The target was the SCP2 sterol-binding domain-containing protein from Sporolactobacillaceae.

Target sequence: MLRERSEHFIDALSQKPSLTPLYKNRRFTVEIQDGYERVWIELADGKCRLLDTEPLEVDITVSGDAQMIETLMDGRERMLLMDEEGRLEVDGTLRNLLALESLFVLTGDEADSWHHRA

Starting minibinder: DNYSLLEVYKRLRKLGLTDIADELEEVMEFLEDLKKVANSSDASEEDKEEYSKQLNLYKDDVSENLTEKIKENE

Backbone model:
Amino acid sequence: MLRERSEHFIDALSQKPSLTPLYKNRRFTVEIQDGYERVWIELADGKCRLLDTEPLEVDITVSGDAQMIETLMDGRERMLLMDEEGRLEVDGTLRNLLALESLFVLTGDEADSWHHRA
Amino acid sequence: DNYSLLEVYKRLRKLGLTDIADELEEVMEFLEDLKKVANSSDASEEDKEEYSKQLNLYKDDVSENLTEKIKENE
Repeated sequence: MLRERSEHFIDALSQKPSLTPLYKNRRFTVEIQDGYERVWIELADGKCRLLDTEPLEVDITVSGDAQMIETLMDGRERMLLMDEEGRLEVDGTLRNLLALESLFVLTGDEADSWHHRA
Repeated sequence: DNYSLLEVYKRLRKLGLTDIADELEEVMEFLEDLKKVANSSDASEEDKEEYSKQLNLYKDDVSENLTEKIKENE
């Protein structure tokens, strides 16, 4: 489910405060759509949260089937490579896209931490 | 043989590729933020290594792509 995956990403990001410079002095809003659900994530002032309603402005849009969105949000592949290969449709400034891509990639291993219990 | 990002920026302006130069300036600001991430004292050594790899990946990709584009336009 896209909402639950988004909540997992937000939680993983909150556990890595060292990534805060990527969204501390910037505000950008992301719309992600997997064909079943649509979510909005706001990154601003060093915080990341799910929005309950559609925002007035969206800086990044990401569309893809559920499997591709899962791959993206798990940080398993670079967003811009997936877009170039036609597996996602992505829109936004290059700066914002690089920031978002980095956040997915750099939180990916933490998102699966329950699988690495020993 | 790749140009530094500052060299790339200056050449883009000289060639009149203003929109690309403006976007590169924004990317360079992002890279400074990522550098702060890679140097964070709050991160584990494993995380710092991963962050530095990401930083270098972007710097190399941007420099190589734009160097080629500049040479094609000169």

All structures and changes in binding described here were computed, not measured.

In the first trial, p.Leu34Trp made predicted binding weaker. Leu34, in the binder's second helix, had rested against target Leu22. Tryptophan kept that contact and reached target Ser102 and Leu106, and binder Gln54 picked up target Trp114. However, binder Asp33, Glu50 and Leu57 lost their contacts with target Pro21, Leu106 and Arg78, respectively. The large ring may have made room for itself by unsettling its neighbours.

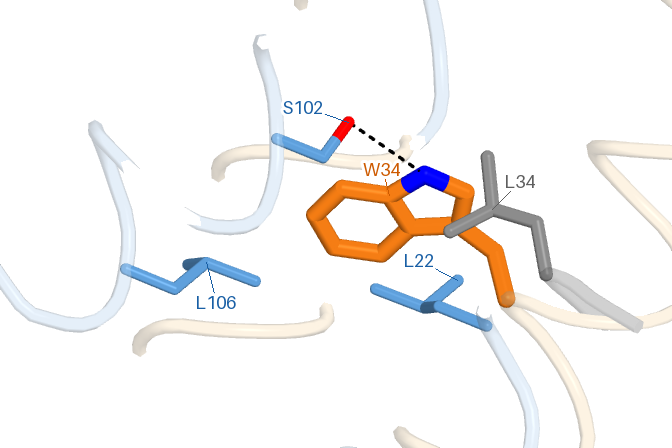
The p.Leu34Trp site with target Leu22, Ser102 and Leu106, showing the old side chain in gray, the new one in orange and target residues in blue. In every panel, a dashed line is a polar contact in that particular model; the text goes by what most predictions agree on, which may be fewer bonds.

The mutation p.Glu26Tyr, applied to the starting binder, yielded a much looser binder in the prediction. Both side chains lay against target Arg95 from the second helix. Binder Phe30 gained a contact with that arginine, while binder Ser40 lost target Ser18. These small shifts did not explain so large a loss.

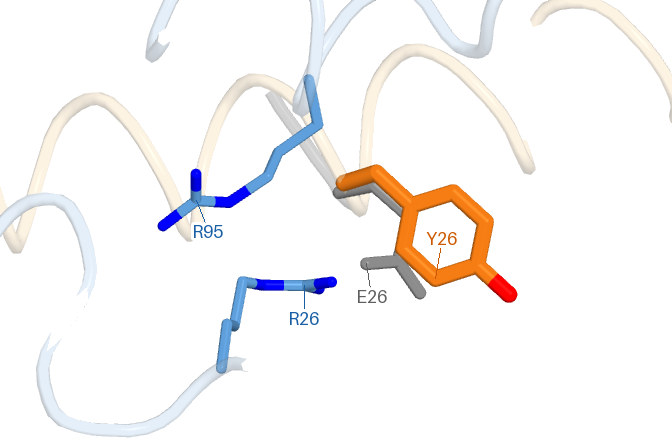
The p.Glu26Tyr site with target Arg26 and Arg95.

Variant p.Val37Tyr, assessed against the target, showed a large loss in predicted affinity. Valine, late in the second helix, had nestled among target Leu19, Pro21 and Leu22. With tyrosine, the binder could not be placed reliably, so there were no new contacts to read. A long aromatic side chain probably did not fit this hydrophobic spot.

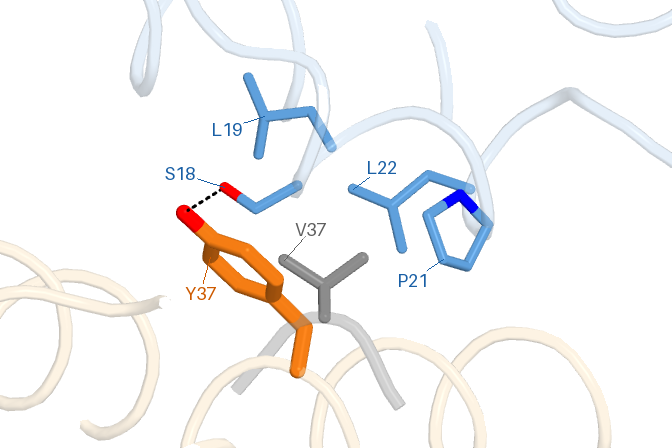
The p.Val37Tyr site with target Ser18, Leu19, Pro21 and Leu22.

At the same position, p.Val37Gln made predicted binding much weaker, and the binding mode was again uncertain. Glutamine is slimmer than tyrosine, but both are longer and more polar than valine. Together they suggested that this patch suited a compact, nonpolar side chain.

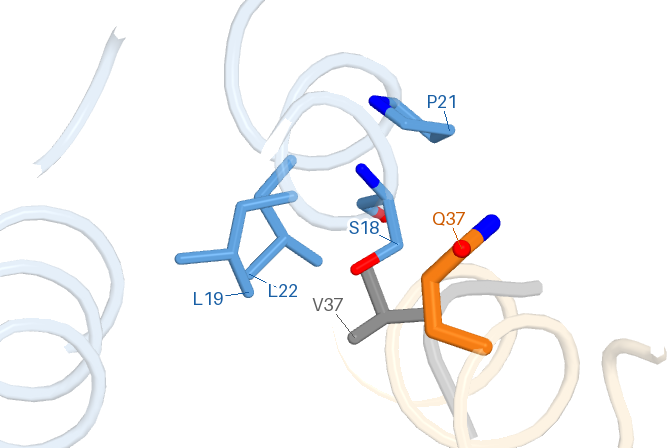
The p.Val37Gln site with target Ser18, Leu19, Pro21 and Leu22.

Applied to the starting design, p.Glu50Arg yielded a binder expected to hold more tightly. Glutamate, in the third helix, had simply leaned on target Leu106. Arginine kept that contact and hydrogen-bonded to the backbone of target Val105, Leu106 and Gly108, although it sat near the like-charged target Lys16. Binder Asp47 formed a salt bridge with that lysine, while binder Asp33 and Ser40 lost touch with target Pro21 and Ser18. Exposed carbonyls at the end of a helix generally welcome a positive charge, which plausibly helped here. This variant became the incumbent.

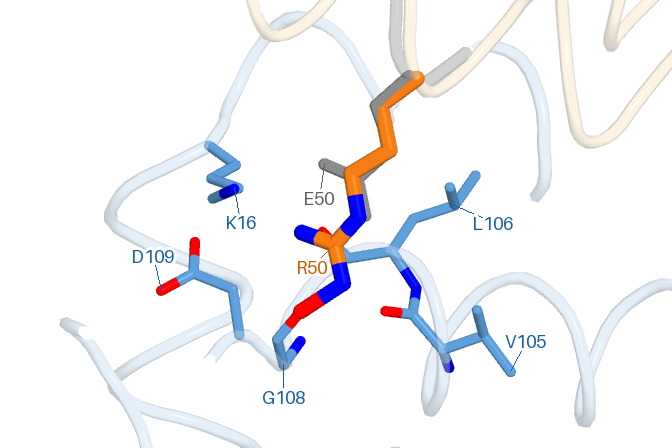
The p.Glu50Arg site with target Lys16, Val105, Leu106, Gly108 and Asp109.

Variant p.Arg50Lys showed essentially no change in predicted affinity from the incumbent. Lysine still touched target Leu106 and sat near Lys16, but exchanged the backbone hydrogen bonds for a salt bridge with target Asp109. A long, positive side chain therefore seemed to matter more than its exact partners. Arg50 stayed.

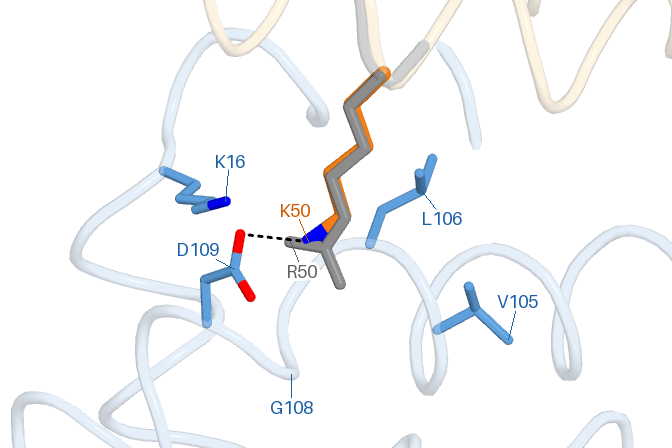
The p.Arg50Lys site with target Lys16, Val105, Leu106, Gly108 and Asp109.

The loop mutation p.Ala43Phe made computed binding far weaker. Alanine had only grazed target Ser18, whereas phenylalanine pressed against it. Binder Tyr51 lost its hydrogen bond to that serine, and binder Leu57 lost target Arg78. A bulky ring between the second and third helices may have nudged the latter out of position.

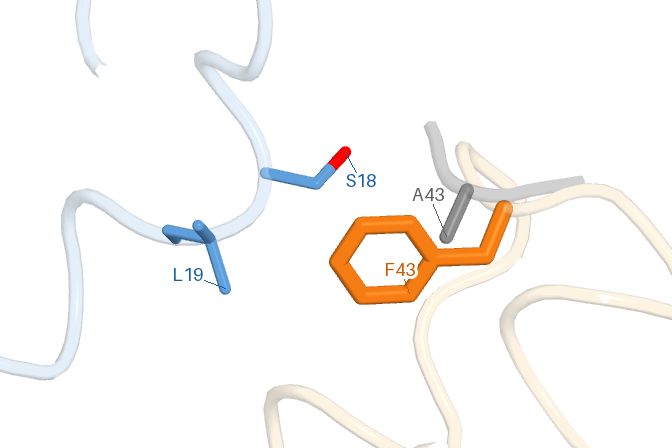
The p.Ala43Phe site with target Ser18 and Leu19.

The pair p.Glu23Leu + p.Tyr58Ile, applied to the incumbent, yielded a looser binder in the model. Glu23, in the second helix, had touched target Leu94 and hydrogen-bonded to its backbone; leucine made no lasting contact. Tyr58, in the third helix, had lain across target Leu98, Glu101 and Ser102 and hydrogen-bonded to Glu101; isoleucine retained only Leu98. Binder Gln54 gained a hydrogen bond to target Ser102, but binder Glu26 lost target Arg95 and binder Arg50 lost its bond to target Gly108. Both mutations removed polar interactions, and either could have been responsible.

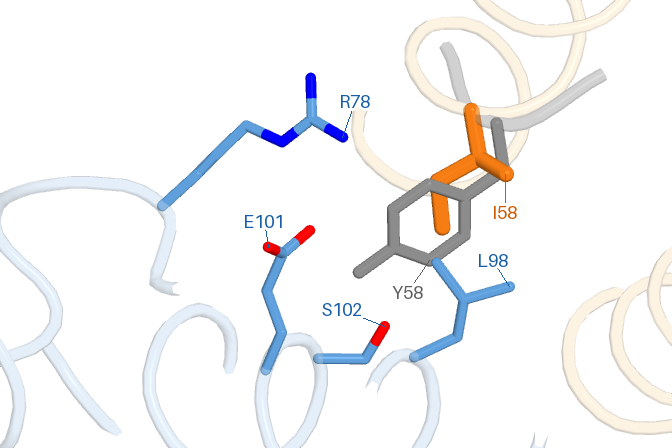
The p.Tyr58Ile site with target Arg78, Leu98, Glu101 and Ser102.

Variant p.Asp33Ser + p.Ile70Val showed a gain in predicted affinity. Asp33, in the second helix, gave up a salt bridge with target Arg95, and serine merely brushed target Pro21 and Leu22. Binder Glu29 gained a salt bridge with target Arg26. Position 70, in the third helix, had no persistent target contact before or after. Removing an acid beside a hydrophobic patch might have helped, but the contacts gave no clear explanation, and neither mutation was tested alone. Both joined the incumbent.

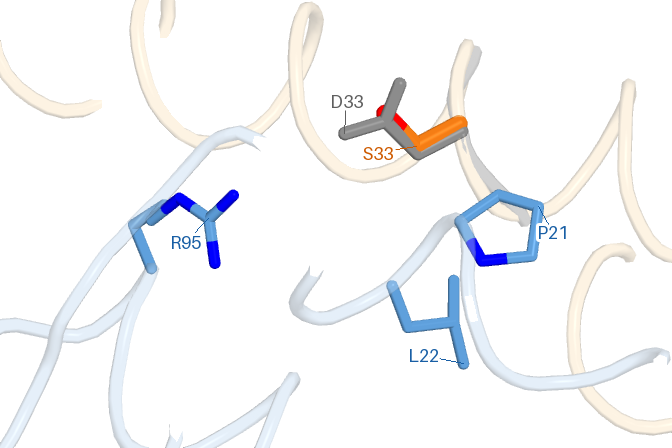
The p.Asp33Ser site with target Pro21, Leu22 and Arg95.

Next, p.Tyr58Gln made predicted binding stronger. Glutamine gave up the ring's packing against target Glu101 and Ser102, but still touched target Leu98 and hydrogen-bonded to its backbone and to Glu101 and Ser102. Binder Gln54 also gained hydrogen bonds to those last two residues. The smaller amide apparently left room for a shared polar network, which isoleucine's side chain could not have joined. Gln58 was carried forward.

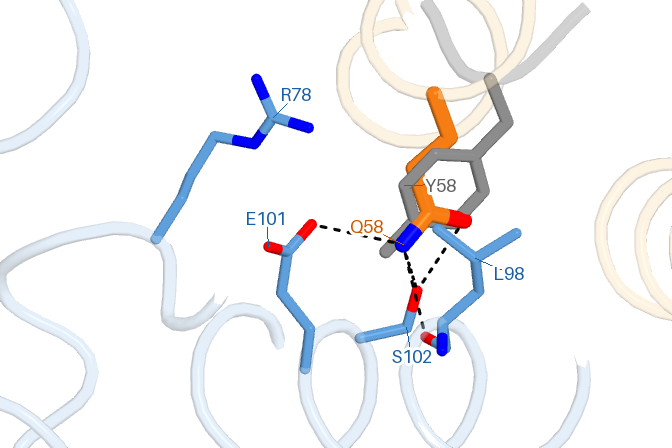
The p.Tyr58Gln site with target Arg78, Leu98, Glu101 and Ser102.

Applied together, p.Lys36Glu + p.Asp42Lys yielded a binder predicted to be about equivalent to the incumbent. Lys36, in the second helix, had no stable contact, while glutamate touched target Pro21. In the loop, position 42 rested on target Ser18 with either charge. Neither position formed a salt bridge, so charge may have mattered little at this rim, unless the effects cancelled. The pair was not kept.

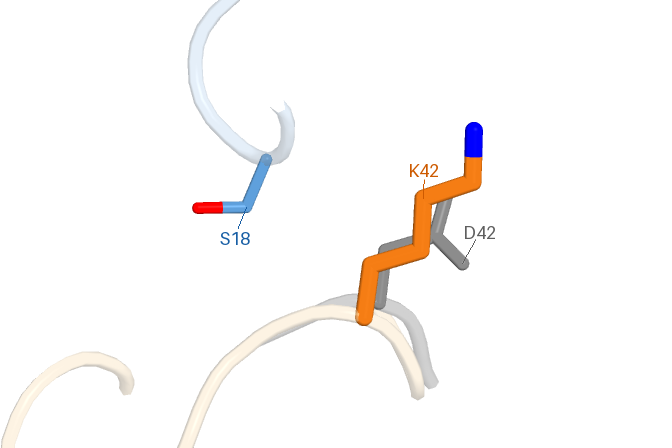
The p.Asp42Lys site with target Ser18.

Variant p.Asp61Glu showed no appreciable change in computed affinity. Either acid formed a salt bridge from the third helix to target Arg78. The longer glutamate also approached the like-charged target Glu84 and Glu101, so its extra reach found no useful new partner. Asp61 remained.

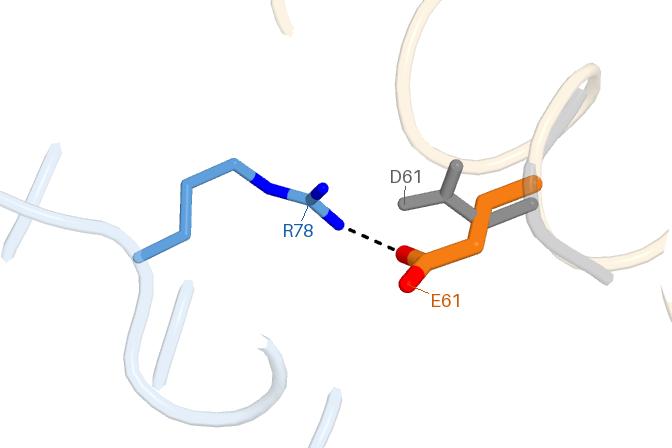
The p.Asp61Glu site with target Arg78.

The combination p.Phe30Ala + p.Ser33Phe made predicted binding much weaker. Phe30, in the second helix, had sat among target Leu22, Arg95, Leu98 and Ala99; alanine only skimmed target Arg26. The new Phe33 reached target Pro21, where serine had lightly touched Leu22, and binder Glu26 lost its salt bridge with target Arg26. Emptying the central hydrophobic site was the likeliest cause, although the pairing left a cost from Phe33 possible.

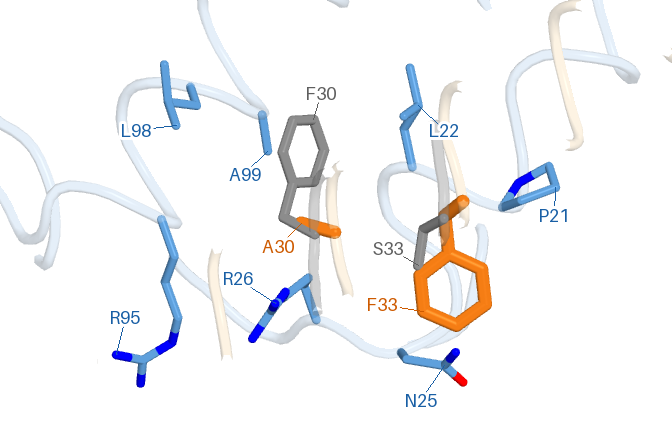
The p.Phe30Ala + p.Ser33Phe sites with target Pro21, Leu22, Asn25, Arg26, Arg95, Leu98 and Ala99.

Applied to the incumbent, p.Gln54Leu yielded a binder of similar expected strength. This third-helix position lost its hydrogen bonds to target Glu101 and Ser102, kept its packing against target Ser102, Val105 and Leu106, and added target Trp114. Binder Arg50 stopped leaning on Leu106. Nonpolar contact seemingly made up for the lost polar bonds, and Gln54 was retained.

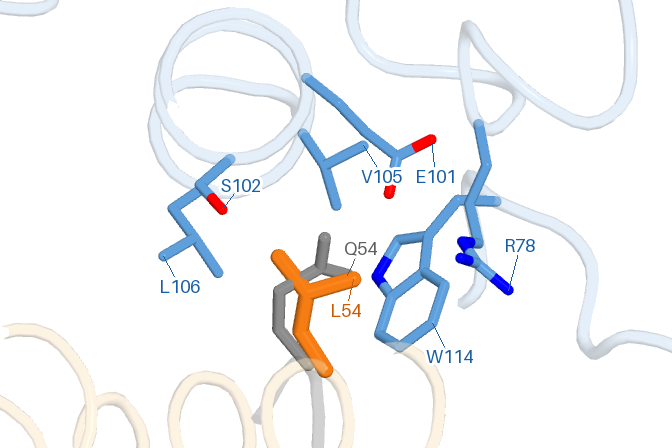
The p.Gln54Leu site with target Arg78, Glu101, Ser102, Val105, Leu106 and Trp114.

Variant p.Leu57Glu showed no real change in predicted affinity. Leucine had lain along target Arg78 from the third helix, and glutamate did likewise while adding a salt bridge. Such a bridge may barely repay the cost of shedding water, particularly as binder Asp61 already paired with that arginine. Leu57 stayed.

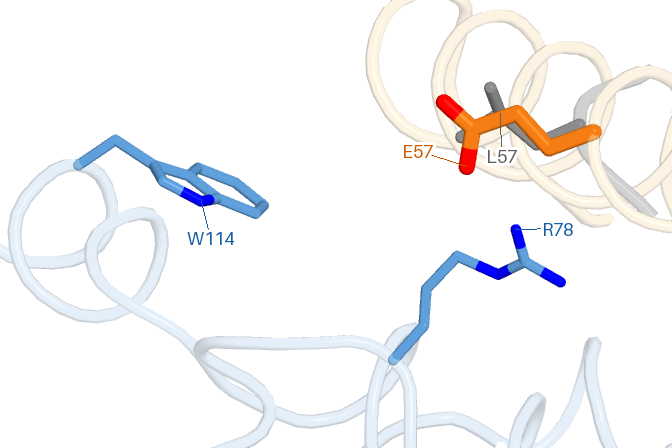
The p.Leu57Glu site with target Arg78 and Trp114.

In the third helix, p.Tyr51Phe + p.Asp61Trp left predicted binding about the same. Phenylalanine kept the contacts with target Leu19 and Leu106 but lost the hydrogen bond to target Ser18. Tryptophan traded the salt bridge with target Arg78 for contacts with target Leu80, Glu84 and Leu94, including a hydrogen bond to Glu84. Binder Leu57 gained a backbone hydrogen bond to Arg78. Gains and losses may have balanced, and the incumbent stood.

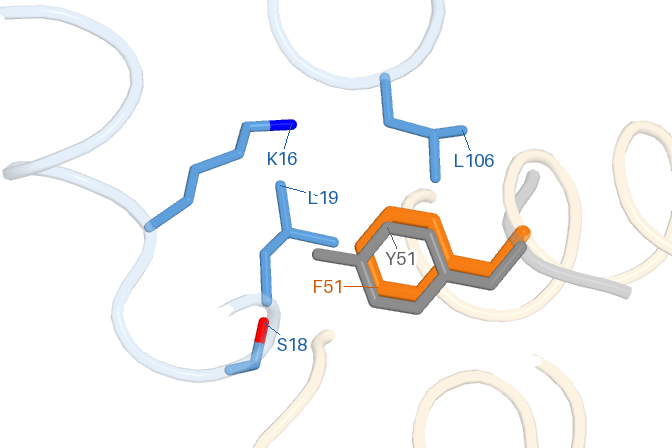
The p.Tyr51Phe site with target Lys16, Ser18, Leu19 and Leu106.

Applied to the incumbent, p.Glu26Lys yielded a binder with much the same modelled affinity, and it was not adopted. Lysine lost the salt bridge with target Arg26 but still lay against target Arg95. Binder Glu23 gained a hydrogen bond to the Arg95 backbone, while binder Phe30 lost contact with that residue. Since reversing the charge was tolerated, tyrosine's earlier penalty may have reflected its rigid bulk, though it was tested in a different background.

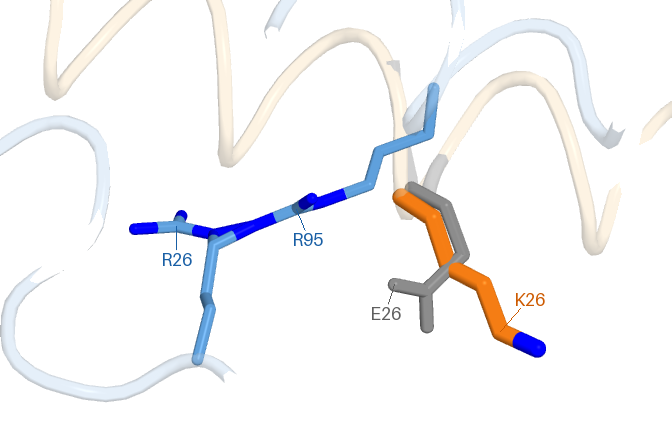
The p.Glu26Lys site with target Arg26 and Arg95.

The best design overall carried p.Asp33Ser + p.Glu50Arg + p.Tyr58Gln + p.Ile70Val. It was predicted to bind far better than the start, with a confidently modelled interface.

Final minibinder: DNYSLLEVYKRLRKLGLTDIADELEEVMEFLESLKKVANSSDASEEDKERYSKQLNLQKDDVSENLTEKVKENE

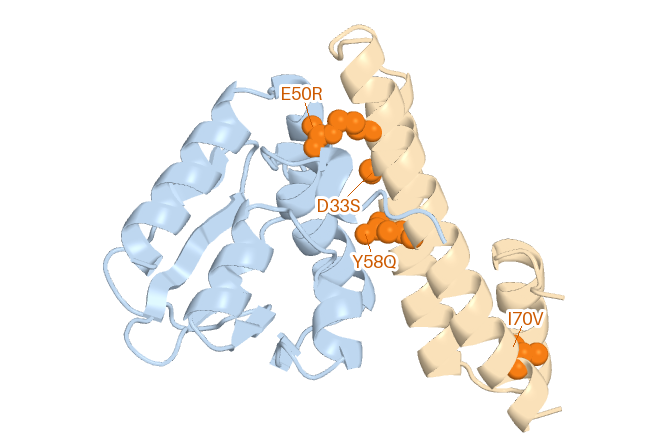
The whole final complex, with the target in pale blue, the binder in pale orange and the side chains that differ from the start as orange spheres.

For this target, the predictions favored a closely fitted hydrophobic second helix: binder Val27 and Phe30 against the patch around target Leu98, Leu34 against target Leu22, and a compact Val37 beside target Pro21 and Leu22. On the third helix, they favored a long, positive residue at 50 near target Val105 to Asp109, and glutamine at 58 to hydrogen-bond with target Leu98, Glu101 and Ser102. Every retained design had an aromatic residue at 51 against target Leu19 and Leu106. Ser33 and Val70 were supported only as a pair.

Binder positions 54, 57 and 61 accepted varied chemistry, position 26 took either charge, and extra salt bridges did not reliably help. The predictions argued against aromatic bulk at 26, 34, 37 and 43, and against a longer polar residue at 37. With less certainty, because those mutations came in pairs, they also argued against removing the ring at 30 or the hydrogen-bonding groups at 23 and 58.